Interviewer: The starting design is a nanobody against an SMI1/KNR4 family protein from uncultured Oscillibacter sp.

The target sequence: MDYLNWIQKMVTVRDEMRSLDSEKLYRYYPPNKGCSAEDIFQVENRLKITMDSQYAEFLKCADGWREFFASISLLGTRELISGPDMEMAKELLKIVHPLNPQLGFAEDELLPIAVDEVGACFFVITPPINGENGEVIWFAGQEVERYDSFDRFLSAILQYNIDDLEESFKGQESK

The starting nanobody: DVQLQASGGGSVQAGGSLRLSCVASQNLLIFLELGWYRQVPGSQRERVALIRSSKTVVAGSVEGRFTISRDNAKNSIYLQMNNLKPEDSAVYYCRAFGPGRYWGQGTQVTVSS

Computed backbone of the complex, before any changes:
């Protein structure tokens, strides 16, 4: 996936949405500056994990993105190590994990990567296995959607933003 | 698939009140965002009020007059509209978002001078 091109499309959609959001119902933040390979290495060492390669490569282009979809923030290397977003996401995972006994992963195998401002929902990535990328899982009290990879998750997020712009701000029905 | 059924529209004199209801065919907890929108013919559809995660936001033009709420047990969201003005006349639509995108069929609100 071309992450810089994806970021440019997202910025274009979010900028247009901001210009049409006269009532200021959403907040709009730029993507964070990309991280270094050393930042990824430090996350892996601190958390004792192998980071998904697609997620890691994306973070080198944008190291997190606050409220990139509605009130949901994508976590970057600093948020992954510590902070209120990771703390909230871990608390939500403690609640949700026992409610999903067929999930197939231990709680500590699931890495939170995105979380809503008030904790209504959050996203985790599963560990990479046998050189294959992990899946992304959307939780809102229960599993509500699953993406085959981080790239598929990014494609979905872009489409959700496009749909929101078209339907909510322009008044056009999506197909 | 999710279906939304809006109701409660009608005609009212300025200063009056109406309560719009929207019933979902699915559990409301699966949605990231629930809301009410309105459209006057020839204009863009505009946002009126949203519930996102438990936070509510209303448009400035209806602040203090309109209130959005939900009843999870009834799979319903509501828009309480008080002190109605002729400029509030529109077709009102409920919406549920994430995952998927769902709109109700709309309900007409007409406010007479």

How does it sit?

Designer: The binder's CDR1 rests against target Phe69, Ile72 and Val144, and its CDR2 covers target Leu25 and Tyr26. CDR3 reaches target Trp138 and an acidic helix bearing Asp163, Asp164 and Glu167. Numbering is sequential along each chain, not an antibody scheme. The structures are computed, so every binding effect is a prediction, not a measurement.

Interviewer: In the first round, what would you expect changing the binder's leucine 50 to arginine to do to binding?

Designer: Probably nothing, by the prediction. Leu50 in CDR2 lies against target Leu25 and Tyr26, whereas arginine only grazes Leu25 and Ser168. The binder shifts: its Glu33 loses target Tyr26, while its Arg52 bonds to Tyr26 and Asp164, perhaps compensating. The starting design stays.

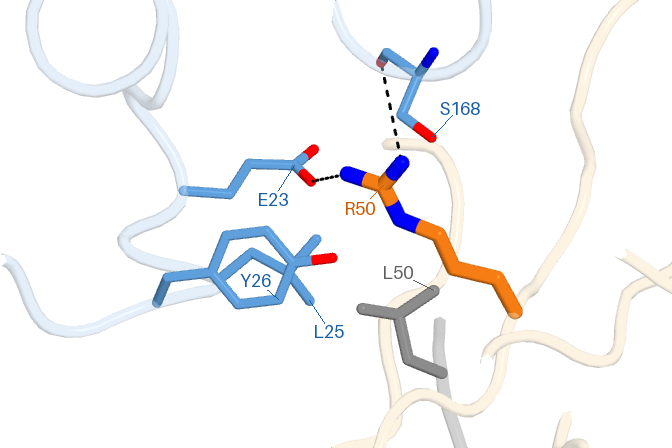
Leucine 50 to arginine, with the old side chain gray, the new one orange, and target Glu23, Leu25, Tyr26 and Ser168 blue. These views use one predicted model apiece and draw its polar contacts as dashes; some don't hold up in repeat predictions, and the text doesn't count them.

Interviewer: Up, down, or flat: binding after lysine 55 to arginine and alanine 59 to lysine?

Designer: Flat, as modelled. In CDR2, position 55 still puts a positive charge near target Arg27, and position 59 still touches target Glu23. Neither substitution is kept.

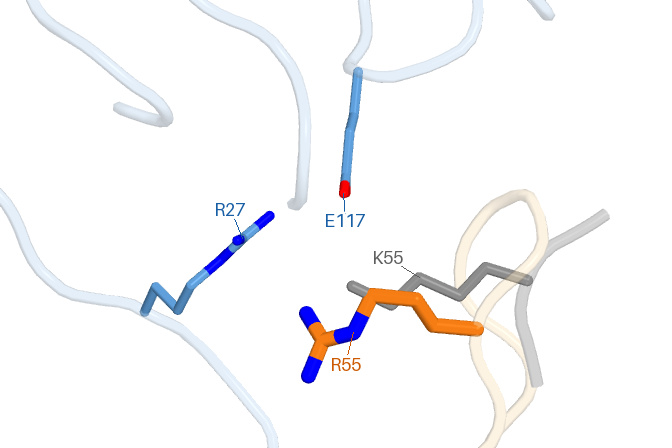
Lysine 55 to arginine, with target Arg27 and Glu117.

Interviewer: Is isoleucine 30 to phenylalanine, with serine 54 to glycine, harmful or helpful?

Designer: Neither, the prediction suggests. The larger ring in CDR1 trades target Val144 for Ala140 and Gln142. In CDR2, Ser54 has no steady partner, and glycine only brushes target Val118. The starting design stands.

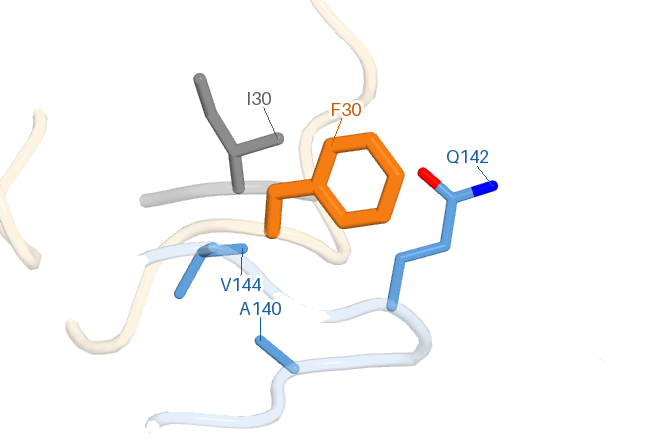
Isoleucine 30 to phenylalanine, with target Ala140, Gln142 and Val144.

Interviewer: Is proline 99 to asparagine expected to increase affinity?

Designer: Yes, an increase is expected. This CDR3 position keeps its packing against target Trp138 and Val144 and adds a hydrogen bond to Glu145, which proline cannot donate. That plausibly helps, alongside new contacts from binder Gln44 to target Gly171 and binder Ser53 to target Ser71. This becomes the best design so far.

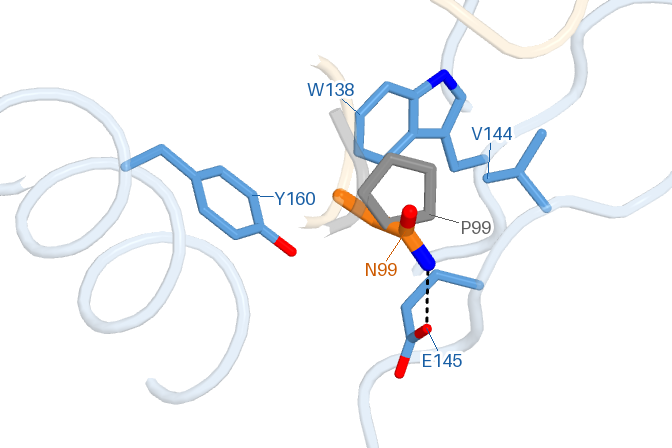
Proline 99 to asparagine, with target Trp138, Val144, Glu145 and Tyr160.

Interviewer: Does leucine 28 to asparagine weaken or strengthen binding?

Designer: It weakens predicted binding and is dropped. Leu28 in CDR1 has no lasting target contact, and the variant cannot be placed reliably, so contacts don't explain the loss.

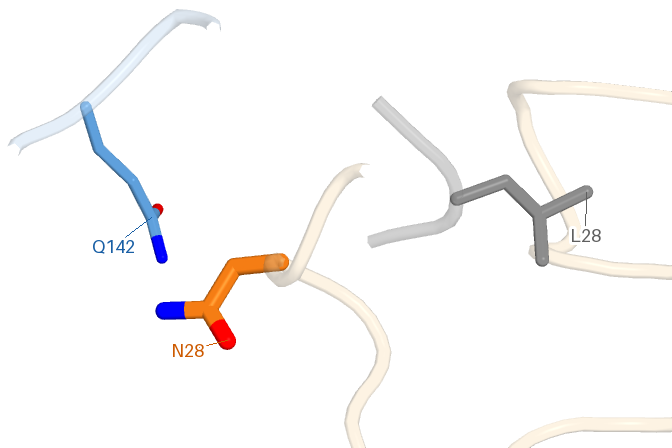
Leucine 28 to asparagine, laid onto the earlier design's pose, with target Gln142.

Interviewer: What would you expect from alanine 59 to tryptophan together with asparagine 99 to glycine?

Designer: Probably weaker binding, the model says. Binder Ala59 only skims target Glu23, while binder Asn99 packs and bonds around target Trp138 and Glu145. Glycine removes that side chain and tryptophan adds bulk, but the variant's pose is uncertain and either could be responsible. Both are discarded.

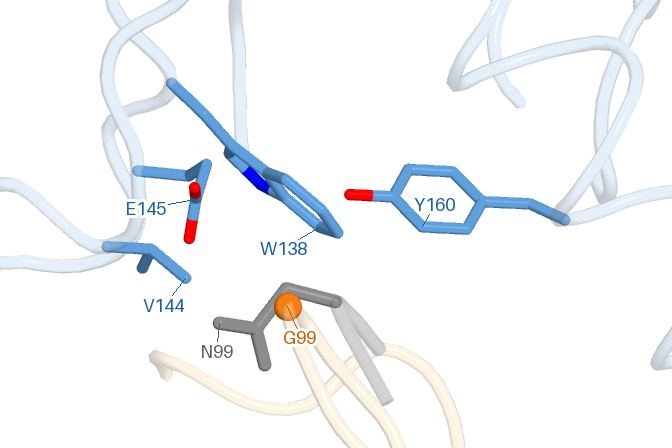
Asparagine 99 to glycine, with target Trp138, Val144, Glu145 and Tyr160.

Interviewer: Up, down, or flat after leucine 32 to asparagine?

Designer: Far down, in the prediction. Leu32 in CDR1 nestles against target Phe69, Ile72 and Trp138. No dependable pose emerges for the variant, but a polar amide probably suits that hydrophobic patch poorly. Leucine stays.

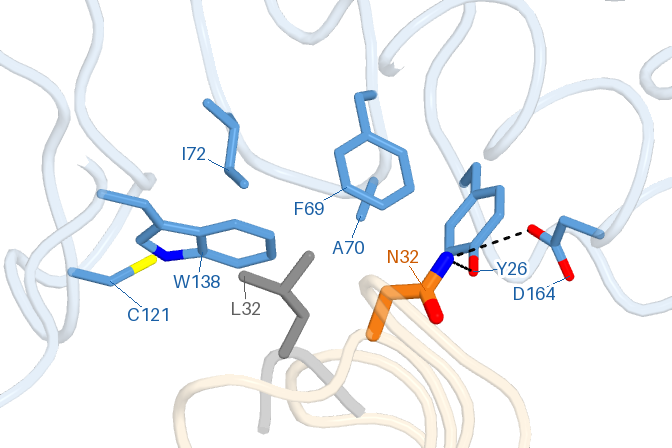
Leucine 32 to asparagine, with target residues including Phe69, Ile72 and Trp138.

Interviewer: Is glutamine 26 to leucine harmful or helpful?

Designer: Harmful, the model suggests, so it isn't kept. The binder's Gln26, in CDR1, makes only glancing contact with target Gln142, and the variant's placement is unclear. The contacts offer little explanation.

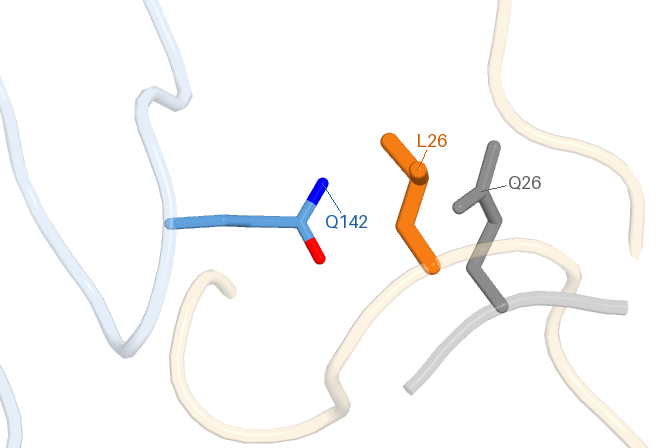
Glutamine 26 to leucine, with target Gln142.

Interviewer: Is phenylalanine 97 to aspartate expected to increase affinity?

Designer: No, a decrease is expected. The CDR3 ring lies against target Phe69, Tyr160 and Asp164. Aspartate gives up that packing and sets a negative charge beside Asp164, which probably repels it. Phenylalanine is retained.

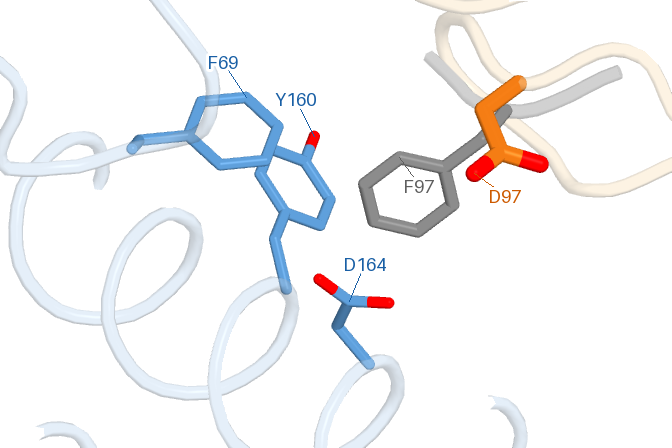
Phenylalanine 97 to aspartate, with target Phe69, Tyr160 and Asp164.

Interviewer: Does leucine 29 to proline weaken or strengthen binding?

Designer: It greatly weakens modelled binding and is rejected. Binder Leu29 scarcely meets target Ala120 and Ala140, and the variant has no trustworthy pose. Proline restricts the backbone, so it might distort CDR1.

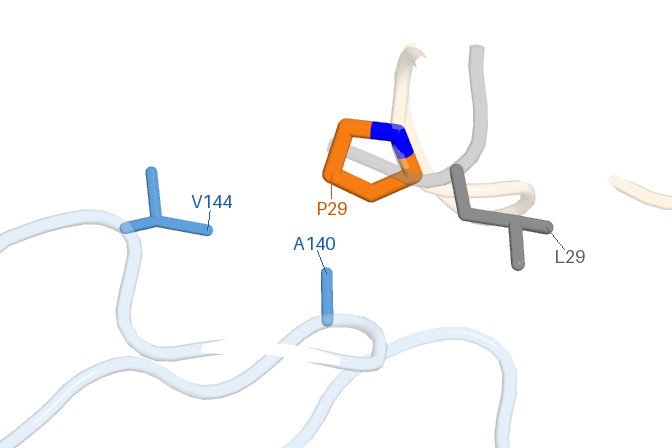
Leucine 29 to proline, laid onto the earlier design's pose, with target Ala140 and Val144.

Interviewer: What would you expect arginine 95 to alanine to do, if anything?

Designer: Probably strengthen binding, and by a large predicted margin. Arg95 in CDR3 forms salt bridges with target Asp164 and Glu167 and a hydrogen bond with Ser168, while alanine makes no steady contact. However, binder Arg101 now takes up Asp164 and Ser168, and binder Asn99 reaches target Tyr160. The two arginines may have been competing for one patch. This is now the best design so far.

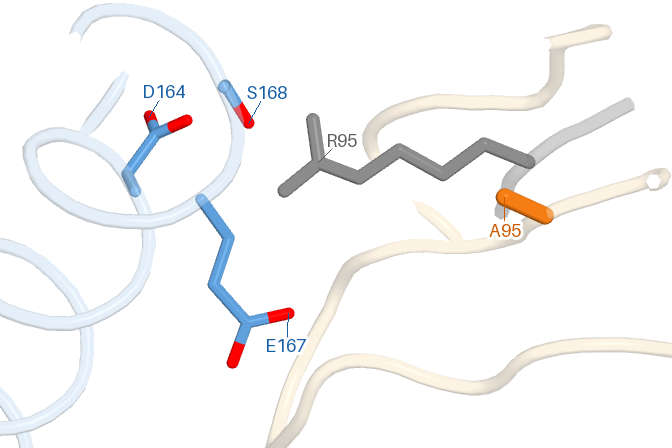
Arginine 95 to alanine, with target Asp164, Glu167 and Ser168.

Interviewer: Up, down, or flat after serine 53 to asparagine plus asparagine 99 to valine?

Designer: Sharply down, as computed. In CDR2, position 53 goes from grazing target Ser71 to bonding with Ser71 and Asp116 and touching Val118. But binder Val99 keeps only target Trp138, losing Val144, Tyr160 and the Glu145 bond, and binder Phe97 and Trp103 lose contacts too. Those losses may outweigh the gains, though neither substitution is isolated. Neither is kept.

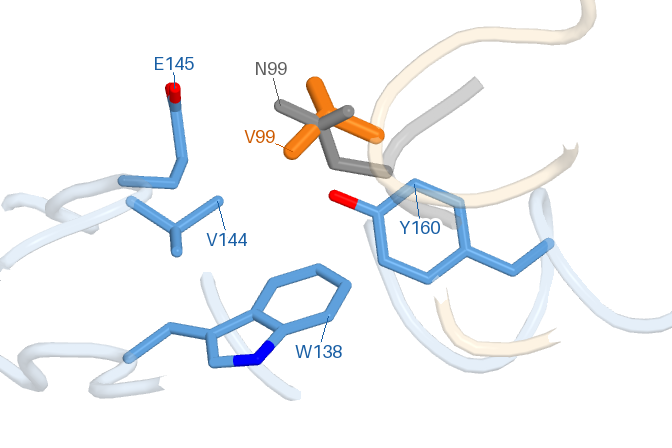
Asparagine 99 to valine, with target Trp138, Val144, Glu145 and Tyr160.

Interviewer: Is isoleucine 30 to leucine harmful or helpful?

Designer: Very harmful, according to the prediction. Leucine keeps target Gln142 but loses Val144, and binder Asn99 loses target Tyr160. Side-chain branching may matter here, although phenylalanine also lost Val144 in an earlier paired round without evident cost, so that contact alone is an incomplete explanation. Isoleucine stays.

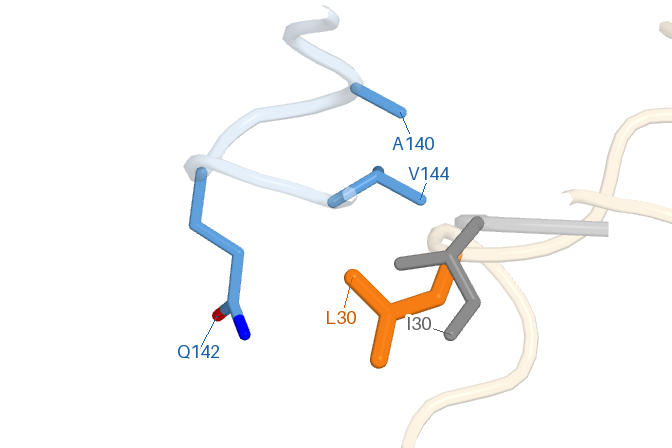
Isoleucine 30 to leucine, with target Ala140, Gln142 and Val144.

Interviewer: Is leucine 29 to valine, with arginine 52 to proline, expected to increase affinity?

Designer: No, a large decrease is expected. Binder position 29 brushes target Ala140 either way, whereas Pro52 loses arginine's packing against target Leu25 and Tyr26 and might bend CDR2. That makes proline the likelier cause, though this round cannot separate them. Both are dropped.

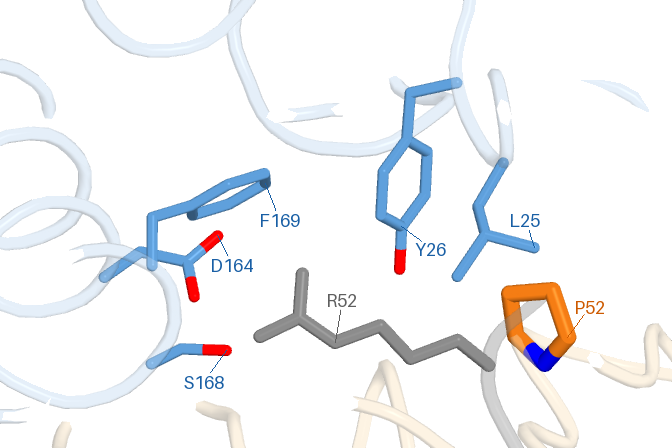
Arginine 52 to proline, with target Leu25, Tyr26, Asp164, Ser168 and Phe169.

Interviewer: Do isoleucine 30 to threonine and leucine 32 to valine weaken or strengthen binding?

Designer: They weaken it in the model. Threonine still meets target Gln142 and Val144. Valine keeps target Ile72 and Trp138 but swaps Phe69 for Ala70, and the binder shifts. The smaller side chains may fill this surface less well. The best design so far is unchanged.

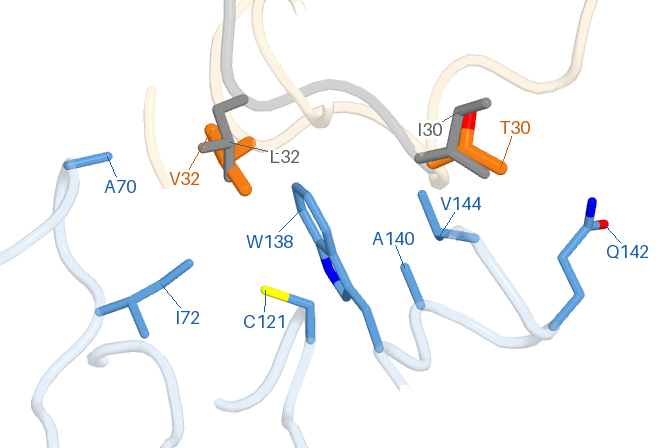
Leucine 32 to valine and isoleucine 30 to threonine, with target residues including Ala70, Ile72, Trp138, Gln142 and Val144.

Interviewer: What would you expect from valine 57 to tyrosine with arginine 101 to histidine?

Designer: Probably stronger binding, by the prediction. Tyr57 in CDR2 covers target Glu23 and Leu25, as valine does. In CDR3, His101 replaces the salt bridge to target Asp164 with a hydrogen bond, keeps Glu167 and Ser168, and adds packing against Asp163 and Asp164. Binder Arg47 also gains target Leu25 and the Ser168 backbone. The compact histidine ring may suit the helix, but the gain belongs to the pair, and both are kept.

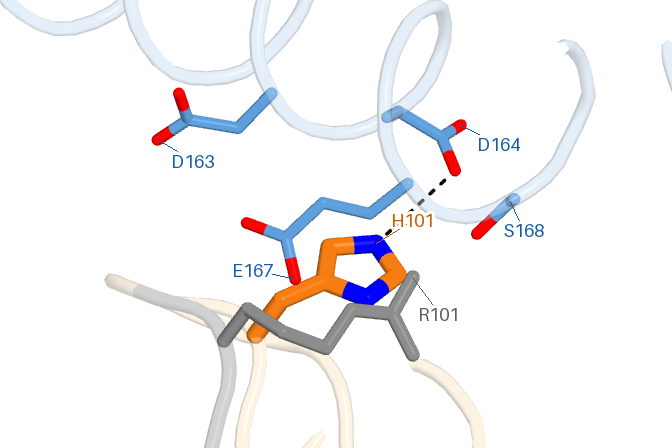
Arginine 101 to histidine, with target Asp163, Asp164, Glu167 and Ser168.

Interviewer: Which design is best overall?

Designer: The one combining valine 57 to tyrosine, arginine 95 to alanine, proline 99 to asparagine and arginine 101 to histidine. It is predicted to bind far better than the start, with a confidently modelled interface.

Its sequence: DVQLQASGGGSVQAGGSLRLSCVASQNLLIFLELGWYRQVPGSQRERVALIRSSKTYVAGSVEGRFTISRDNAKNSIYLQMNNLKPEDSAVYYCAAFGNGHYWGQGTQVTVSS

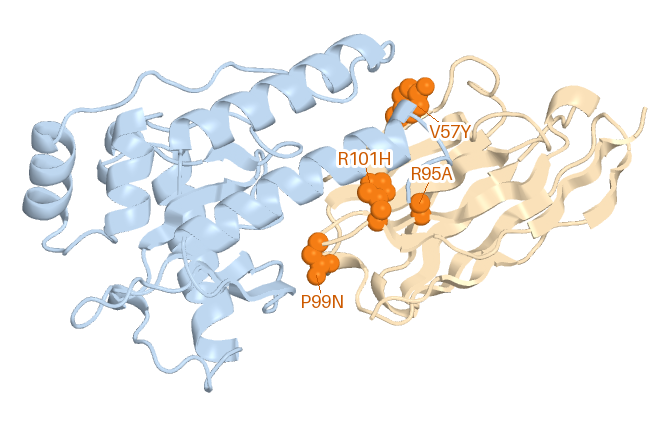
The final complex, with the target pale blue, the binder pale orange, and side chains that differ from the start as orange spheres.

Interviewer: What does this target want from a binder?

Designer: The predictions favor closely fitted hydrophobic side chains: binder Leu32 against target Phe69, Ile72 and Trp138, binder Phe97 against target Phe69, and binder Ile30 against target Val144. At binder position 99 they favor asparagine, which packs while donating a hydrogen bond to target Glu145.

Along the target's acidic helix, they favor a small residue at binder 95 and a hydrogen-bonding one at 101 over two arginines, with binder Trp103 bonding to target Glu167. Around target Leu25, the favored design packs its Arg47, Leu50, Arg52 and Tyr57, though Tyr57 and His101 are supported only together.

They disfavor asparagine at binder 32, negative charge at 97, leucine at 30, and proline at 29 and possibly 52. They also favor keeping binder Gln26 and Leu28: a loop residue that hardly meets the target is not necessarily free to change.